Binding a hemerythrin-like protein with a helical minibinder

The target was a hemerythrin-like metal-binding protein from Chlorobiales, possibly a single domain of it.

Target sequence: MGFALTPWSSDFENGIIWQDLQHRELVQAVHKLYGAIASKQDDSVIQSIIEFLHDYTKNHFDMEERYMEETHYPELLSHVERHKEFIDMLENFEAERVQSKYMANLSLCYDLNEWTLKHIRTYDRQLAIFLQNERGLAF

Starting binder, 92 residues: SKLKEKYKEIARKLIAIYEKLPPSSEAKKRALKLANVAEFYAENGGLTEKEFEDEKEFLKKQVEKIKKEVAEGKDVGGDVEKEIEILEKIIN

Computed backbone of the complex, before any changes:
């Protein structure tokens, strides 16, 4: 039987302190969004969580992309495209949630959570390994 | 309640569909996602009858996406399609 959302765990840690902390905060924010929608909290509460997600995600992606640029990361372009995918998902959620009801909005939060965890375990893990080999850039 | 039981039936059918689909199937991922959401309401309630009526449009669209994804993937036979037909009746 499935779960509401896949939880954060240490299995998602990539070994770069700032990245691991930011990844955990992003996942926690998605879970908070899910819970707020599921418990029918006021729209202003839901909006504030969405604004946090937007700002935090932008800052997180900017930080990763800055490191990728500085190190000439070979997979920079494909990684930036993955970041655009998440921003598009979040913008679509914002646009659709006003016209959608609880199940539709919870389904979109499920998608955000699954995308985030997959990205962390695949593309971000690859980036973390690369940065660690560049000695001292991300430790 | 009657609505909680309907969500239990919806979740059960989505799990049955999920189990009959291959691991890489987009329909399999969608079925599991929807089963998780339906199971939440089966356990906790929280929607009125009117709110459920509003949710039907979403559920119907998702089932249509499952059908399309089954058709575009590898053929898995009529057992999945039978489960989908039962799910459609439960939603209505």
């Amino acid at each position: 039987m499935g779960f509401a959302l896949t939880p954060w765990s240490s299995d998602f840690e990539n070994g770069i302190i700032w990245q691991d902390l930011q990844h955990r905060e992003l996942v926690q924010a998605v879970h908070k969004l899910y819970g707020a929608i599921a418990s029918k909290q006021d729209d202003s509460v839901i909006q504030s969580i969405i604004e946090f997600l937007h700002d935090y995600t932008k800052n997180h992606f900017d930080m990763e992309e800055r490191y990728m640029e500085e190190t000439h990361y070979p997979e920079l372009l494909s990684h930036v495209e993955r970041h655009k995918e998440f921003i598009d998902m979040l913008e679509n959620f914002e646009a659709e949630r006003v016209q959608s009801k609880y199940m539709a909005n919870l389904s979109l939060c499920y998608d955000l959570n699954e995308w985030t965890l997959k990205h962390i375990r695949t593309y971000d893990r690859q980036l973390a390994i690369f940065l660690q080999n560049e000695r001292g850039l991300a430790f | 309640s009657k609505l909680k039981e309907k969500y239990k039936e919806i979740a059960r059918k989505l799990i049955a569909i999920y189990e009959k689909l291959p691991p890489s199937s987009e329909a399999k991922k969608r079925a599991l996602k929807l089963a998780n959401v339906a199971e939440f309401y089966a356990e906790n309630g929280g929607l009125t009858e009117k709110e459920f009526e509003d949710e039907k449009e979403f559920l119907k669209k998702q089932v249509e996406k499952i059908k399309k994804e089954v058709a575009e993937g590898k053929d898995v036979g009529g057992d999945v399609e039978k489960e989908i037909e039962i799910l459609e009746k439960i939603i209505n």

The site was mostly helical. Target residues Tyr102, Met103, Ala104 and Leu106 formed a largely hydrophobic patch, bordered by Lys101, Ser107, Tyr110 and Asp111, with Phe3, Ala38 and Lys40 also taking part. The binder met this surface mainly through helices 2 and 3 and the loop between them. All structures and binding outcomes here were computed, and none came from measurement.

1. Benchmarked against the starting design, the K33Y mutant ranked lower for predicted binding. Binder Lys33, on helix 2, had formed a salt bridge with target Asp111 and a hydrogen bond to Ser107, while lying against both and against Tyr110. The mutant could not be placed reliably on the target. Tyrosine has no positive charge to pair with an aspartate, which probably contributed to the loss.

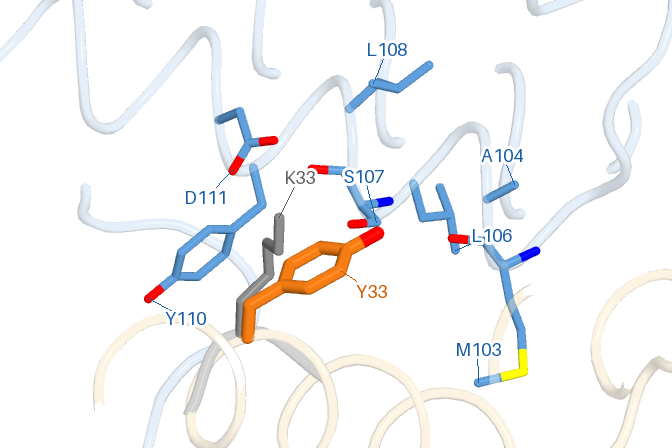
K33Y overlaid on the earlier design's pose, with the old side chain in gray, the new one in orange, and target residues including Ser107, Tyr110 and Asp111 in blue. Throughout, dashed lines are the polar contacts of just the one model drawn; the text follows the consensus of the predictions, so the two can differ.

2. E55I was predicted to make the binder less potent at binding than the starting design. Binder Glu55, on helix 3, had hydrogen-bonded to the backbone of target Tyr102 and Met103 and rested against Lys101 and Met103. A carboxylate is a good partner for exposed backbone amides, and isoleucine cannot make such bonds. That was the likely cost, although the mutant's own contacts were uncertain.

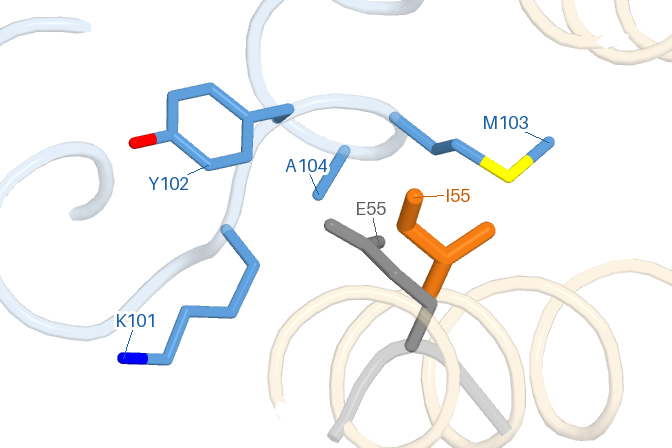
E55I overlaid on the earlier pose, beside target Lys101, Tyr102, Met103 and Ala104.

3. Following D54F, the modelled complex showed impaired binding relative to the start. Binder Asp54, on helix 3, had packed against target Lys101, and no dependable binding geometry emerged with phenylalanine. An acidic group may have suited the neighboring lysine better than an aromatic ring did, even without a salt bridge.

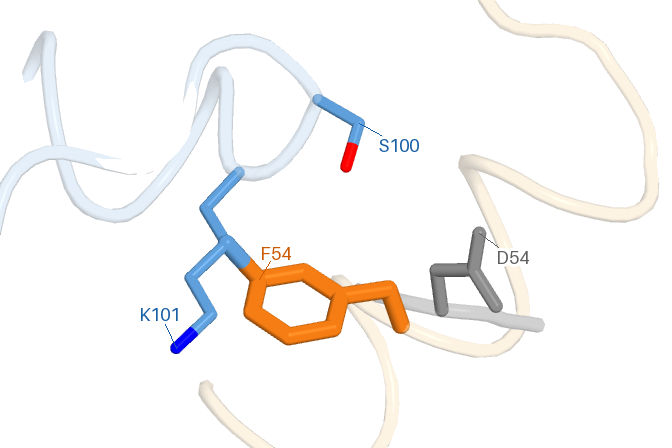
D54F beside target Ser100 and Lys101.

4. Compared with the starting design, the F58L mutant ranked lower for computed binding. The ring of binder Phe58, on helix 3, had covered target Met103 and Ala104. Leucine is also hydrophobic but is smaller and lacks a flat face, so it may have covered them less well. Where this mutant would sit remained unclear.

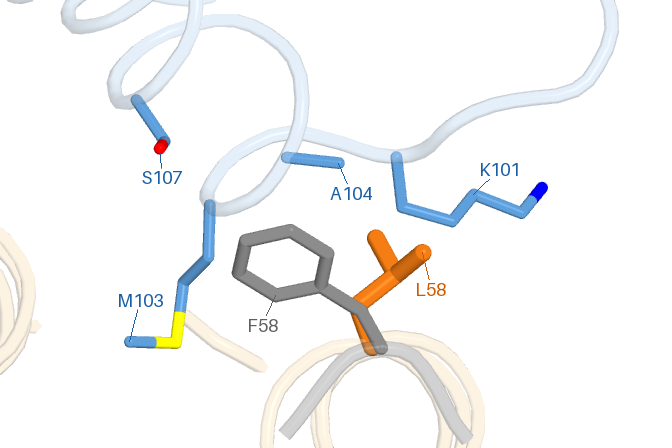
F58L overlaid on the earlier pose, with target Lys101, Met103, Ala104 and Ser107.

5. V37F/A38G/E55D/F58I was expected to leave the binder weaker than the starting design. On binder helix 2, Val37 had contacted target Met103 and Leu106, while the binder's Ala38 only grazed Met103. The mutations enlarged position 37, put a flexible glycine in the helix, shortened the acid that reached the target backbone and removed the ring at 58. No trustworthy complex resulted, and the loss could not be assigned to any one change.

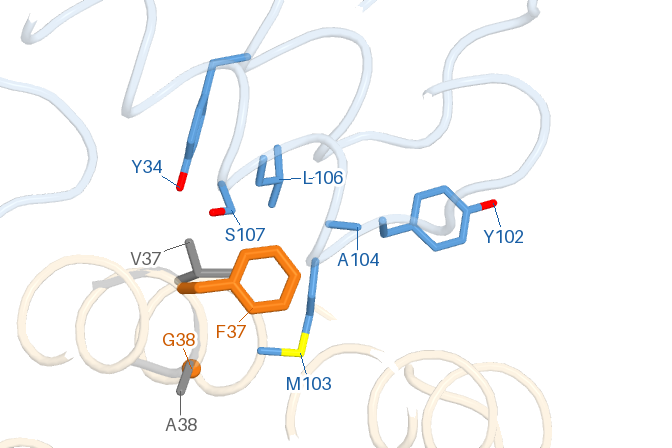
V37F and A38G overlaid on the earlier pose, near target residues including Tyr34, Met103 and Leu106.

6. Following A38Y/E51W/D54Y/F58W, predicted binding fell below that of the start. Binder Glu51, on helix 3, had formed a salt bridge with target Lys40, and binder Asp54 had touched target Lys101. Both acids became aromatic, while binder positions 38 and 58 grew beside target Met103. Lost charge pairing or crowding could have been responsible, but the mutant's placement was uncertain and the effects were not separable. The starting design remained the best design so far.

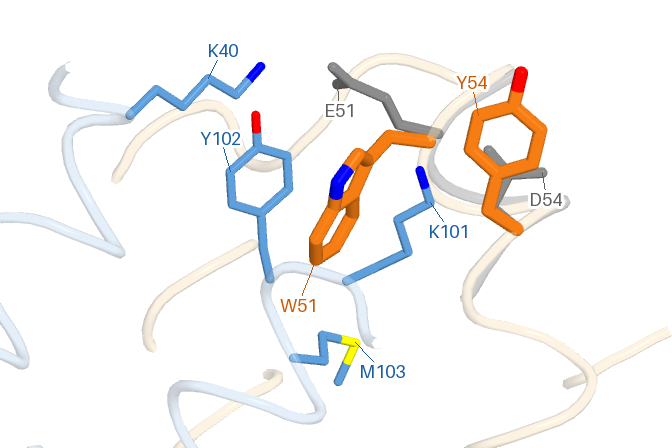
E51W and D54Y overlaid on the earlier pose, with target Lys40, Lys101, Tyr102 and Met103.

7. Benchmarked against the starting design, the V37I mutant ranked higher for predicted binding. Binder Ile37 kept valine's contacts with target Met103 and Leu106 and also reached Ser107. Binder Lys33 stopped packing against target Asp111, although their salt bridge persisted. The extra carbon probably filled space at the interface while preserving valine's branched, hydrophobic character. V37I was carried forward.

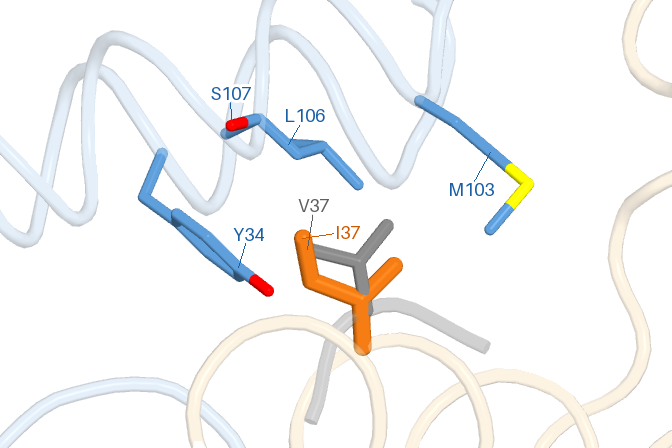
V37I among target Tyr34, Met103, Leu106 and Ser107.

8. L32F was predicted to weaken binding relative to the best design so far, now the V37I mutant. Binder Leu32, on helix 2, had made only glancing contact with target Tyr110, and the phenylalanine mutant had no well-defined position on the target. The contacts did not explain this loss.

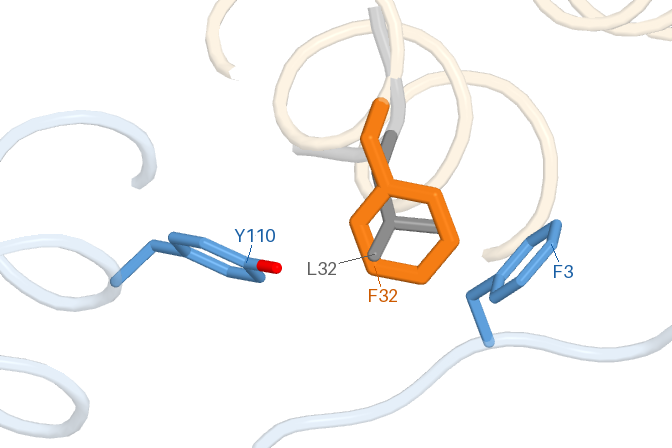
L32F near target Phe3 and Tyr110.

9. Following E55R, the modelled complex showed greatly impaired binding compared with the V37I design. There, binder Glu55 had lain along target Lys101, Tyr102 and Met103 with its hydrogen bonds to the backbone intact. The mutant gave no reliable arrangement. Arginine donates hydrogen bonds where glutamate accepts them, so it presumably forfeited those bonds, and its charge may also have repelled target Lys101.

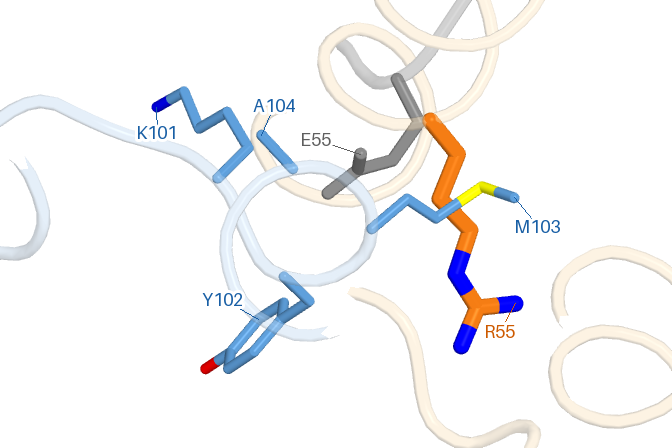
E55R overlaid on the earlier pose, beside target Lys101, Tyr102, Met103 and Ala104.

10. Set against the V37I design, the E55M mutant ranked far lower for computed binding. Methionine roughly matches the reach of binder Glu55 but lacks the carboxylate that bonded to the backbone of target Tyr102 and Met103. Its contacts could not be established. Together with E55I and E55R, this suggested that the position depended on accepting hydrogen bonds, for which length and hydrophobic surface were no substitute.

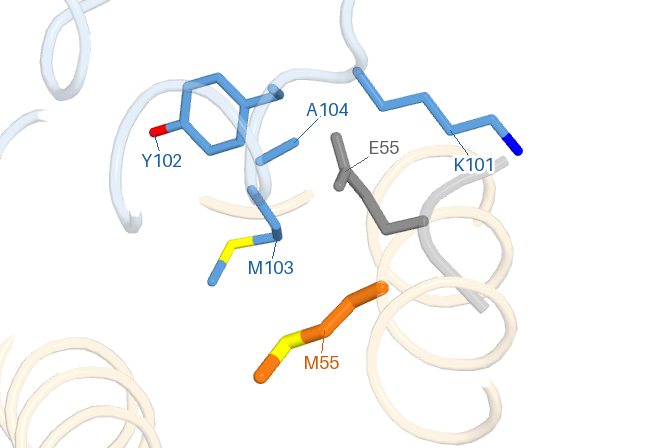
E55M beside target Lys101, Tyr102, Met103 and Ala104.

11. F58W was predicted to make the binder more potent at binding than the V37I design. Binder Phe58 had by then been touching target Met103, Ala104 and Ser107, and Trp58 met the same residues. The broader indole probably covered them more fully, consistent with the loss on shrinking to leucine. The same mutation had been part of lower-ranked mutant 6, so a group's outcome was a poor guide to this member. F58W was kept alongside V37I.

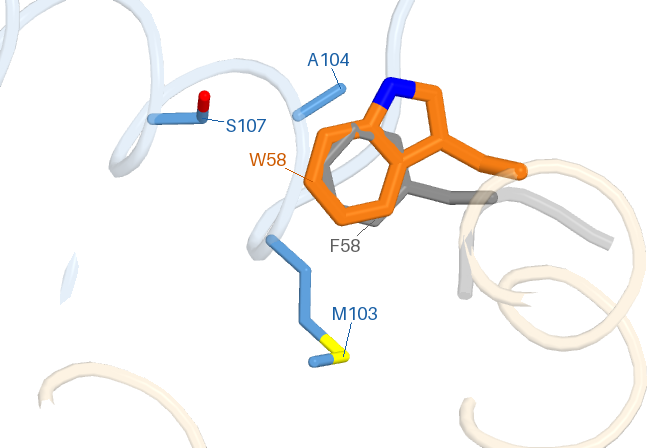
F58W against target Met103, Ala104 and Ser107.

12. Following K33S, predicted binding dropped far below that of V37I/F58W. Binder Lys33 had still joined target Asp111 by a salt bridge, hydrogen-bonded to Ser107 and lain against Tyr110. The serine mutant found no convincing placement. Since both a large and a small neutral replacement lost ground, lysine's long chain and charged tip appeared to matter.

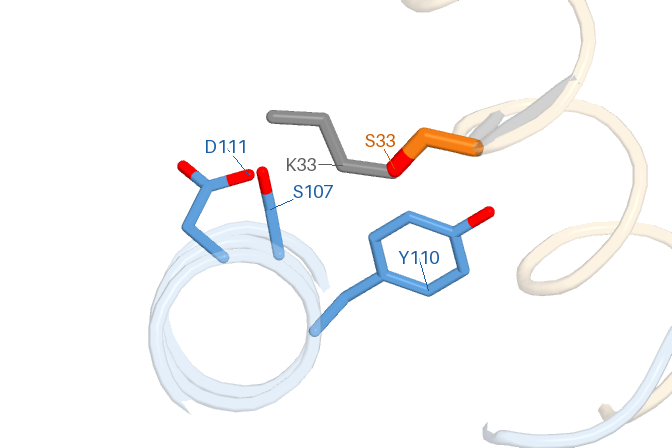
K33S overlaid on the earlier pose, with target Ser107, Tyr110 and Asp111.

13. Benchmarked against V37I/F58W, the Y41L mutant ranked higher for modelled binding. Binder Tyr41, on helix 2, had contacted target Met103 and Leu106, whereas Leu41 contacted Tyr102 and Met103. Elsewhere, binder Phe40 gained contact with target Tyr34 and binder Phe52 with target Met103, while binder Ile37 lost its contact with that methionine. The smaller side chain may have let the surfaces settle together differently. Y41L joined the best design so far.

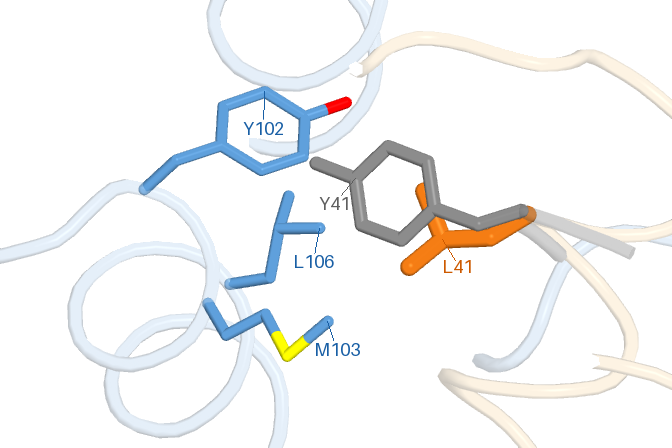
Y41L beside target Tyr102, Met103 and Leu106.

14. K33R/L41A/E55Q/W58E was expected to make binding far weaker than in V37I/Y41L/F58W. In the binder, Arg33 kept the charge that had paired with target Asp111 but changed its shape, and Ala41 removed most of the side chain that had met target Tyr102 and Met103. Gln55 neutralized the acid that bonded to the target backbone, and Glu58 replaced a ring spanning target Lys101, Met103, Ala104 and Ser107 with a charge. No credible complex emerged, and any of these changes could have contributed.

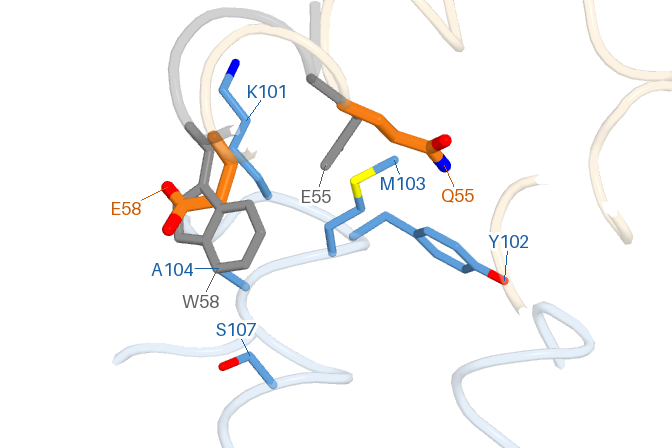
E55Q and W58E overlaid on the earlier pose, with target Lys101, Tyr102, Met103, Ala104 and Ser107.

15. Following A38I, the modelled complex showed essentially unchanged binding. Binder Ala38, on helix 2, had no consistent target contact, whereas Ile38 reached target Met103. Other binder side chains already surrounded that methionine, which may be why the added contact brought no clear benefit. V37I/Y41L/F58W remained the best design so far.

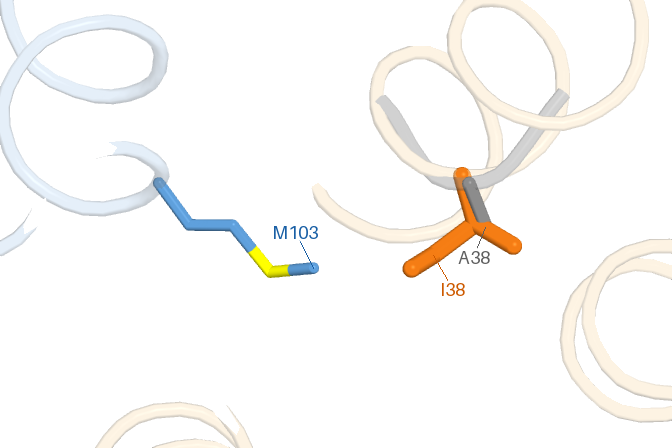
A38I beside target Met103.

16. Compared with V37I/Y41L/F58W, the L32G/A38I/F40M/D79N mutant ranked higher for predicted binding. Binder Leu32 had brushed target Tyr110, whereas Gly32 lightly touched target Phe3. Binder Met40 kept the contacts of Phe40 with target Tyr34 and Ala38 but gave up Phe3. Meanwhile, Ile15 and Tyr18 on binder helix 1 gained contact with target Phe3, and binder Asn36 gained a hydrogen bond to target Tyr34. Trimming positions 32 and 40 may have opened room for the target's ring to reach helix 1. Binder Ile38 again met target Met103, a change that had been neutral alone, and binder position 79, on helix 4, had no stable target contact before or after. No single mutation could be credited, and all four were kept.

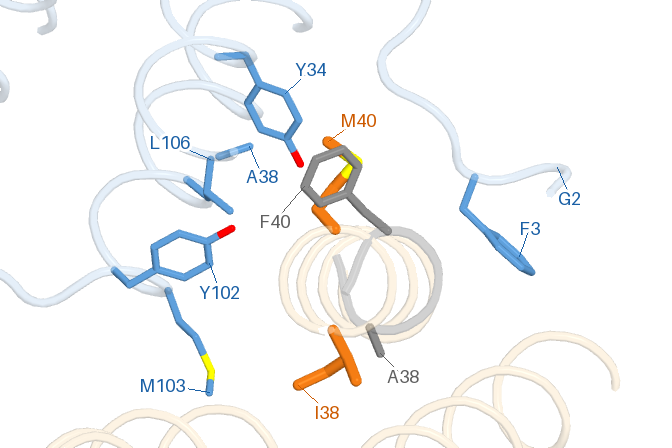
F40M and A38I with target residues including Phe3, Tyr34, Ala38 and Met103.

The best design overall was mutant 16, which carried L32G/V37I/A38I/F40M/Y41L/F58W/D79N relative to the start. It ranked far above the starting design for predicted binding, and its interface was modelled with confidence.

Final sequence: SKLKEKYKEIARKLIAIYEKLPPSSEAKKRAGKLANIIEMLAENGGLTEKEFEDEKEWLKKQVEKIKKEVAEGKDVGGNVEKEIEILEKIIN

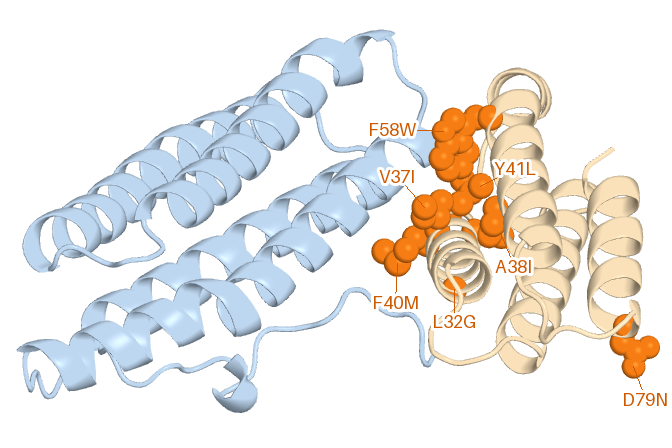
The whole final complex, with the target in pale blue, the binder in pale orange and the side chains that differ from the start as orange spheres.

The predictions favored a binder that enclosed target Met103 and its neighbors in well-fitted hydrophobic side chains. Binder Ile37, Ile38, Phe52, Trp58 and Leu59 surrounded that methionine, while Leu41 and Leu47 met target Tyr102. The preferred size depended on position: isoleucine over valine at 37, a broad aromatic ring at 58, and leucine over the larger tyrosine at 41. Packing of binder Ile15, Tyr18, Ala35 and Asn36 around target Phe3 completed the favored arrangement, although the accompanying Gly32 and Met40 were supported only as part of a group.

The predictions also favored keeping the binder's polar anchors, a lysine at 33 for target Ser107 and Asp111 and a glutamate at 55 for the backbone of target Tyr102 and Met103. They disfavored replacing either anchor, shrinking binder position 58 to leucine, and placing phenylalanine at binder positions 32 or 54.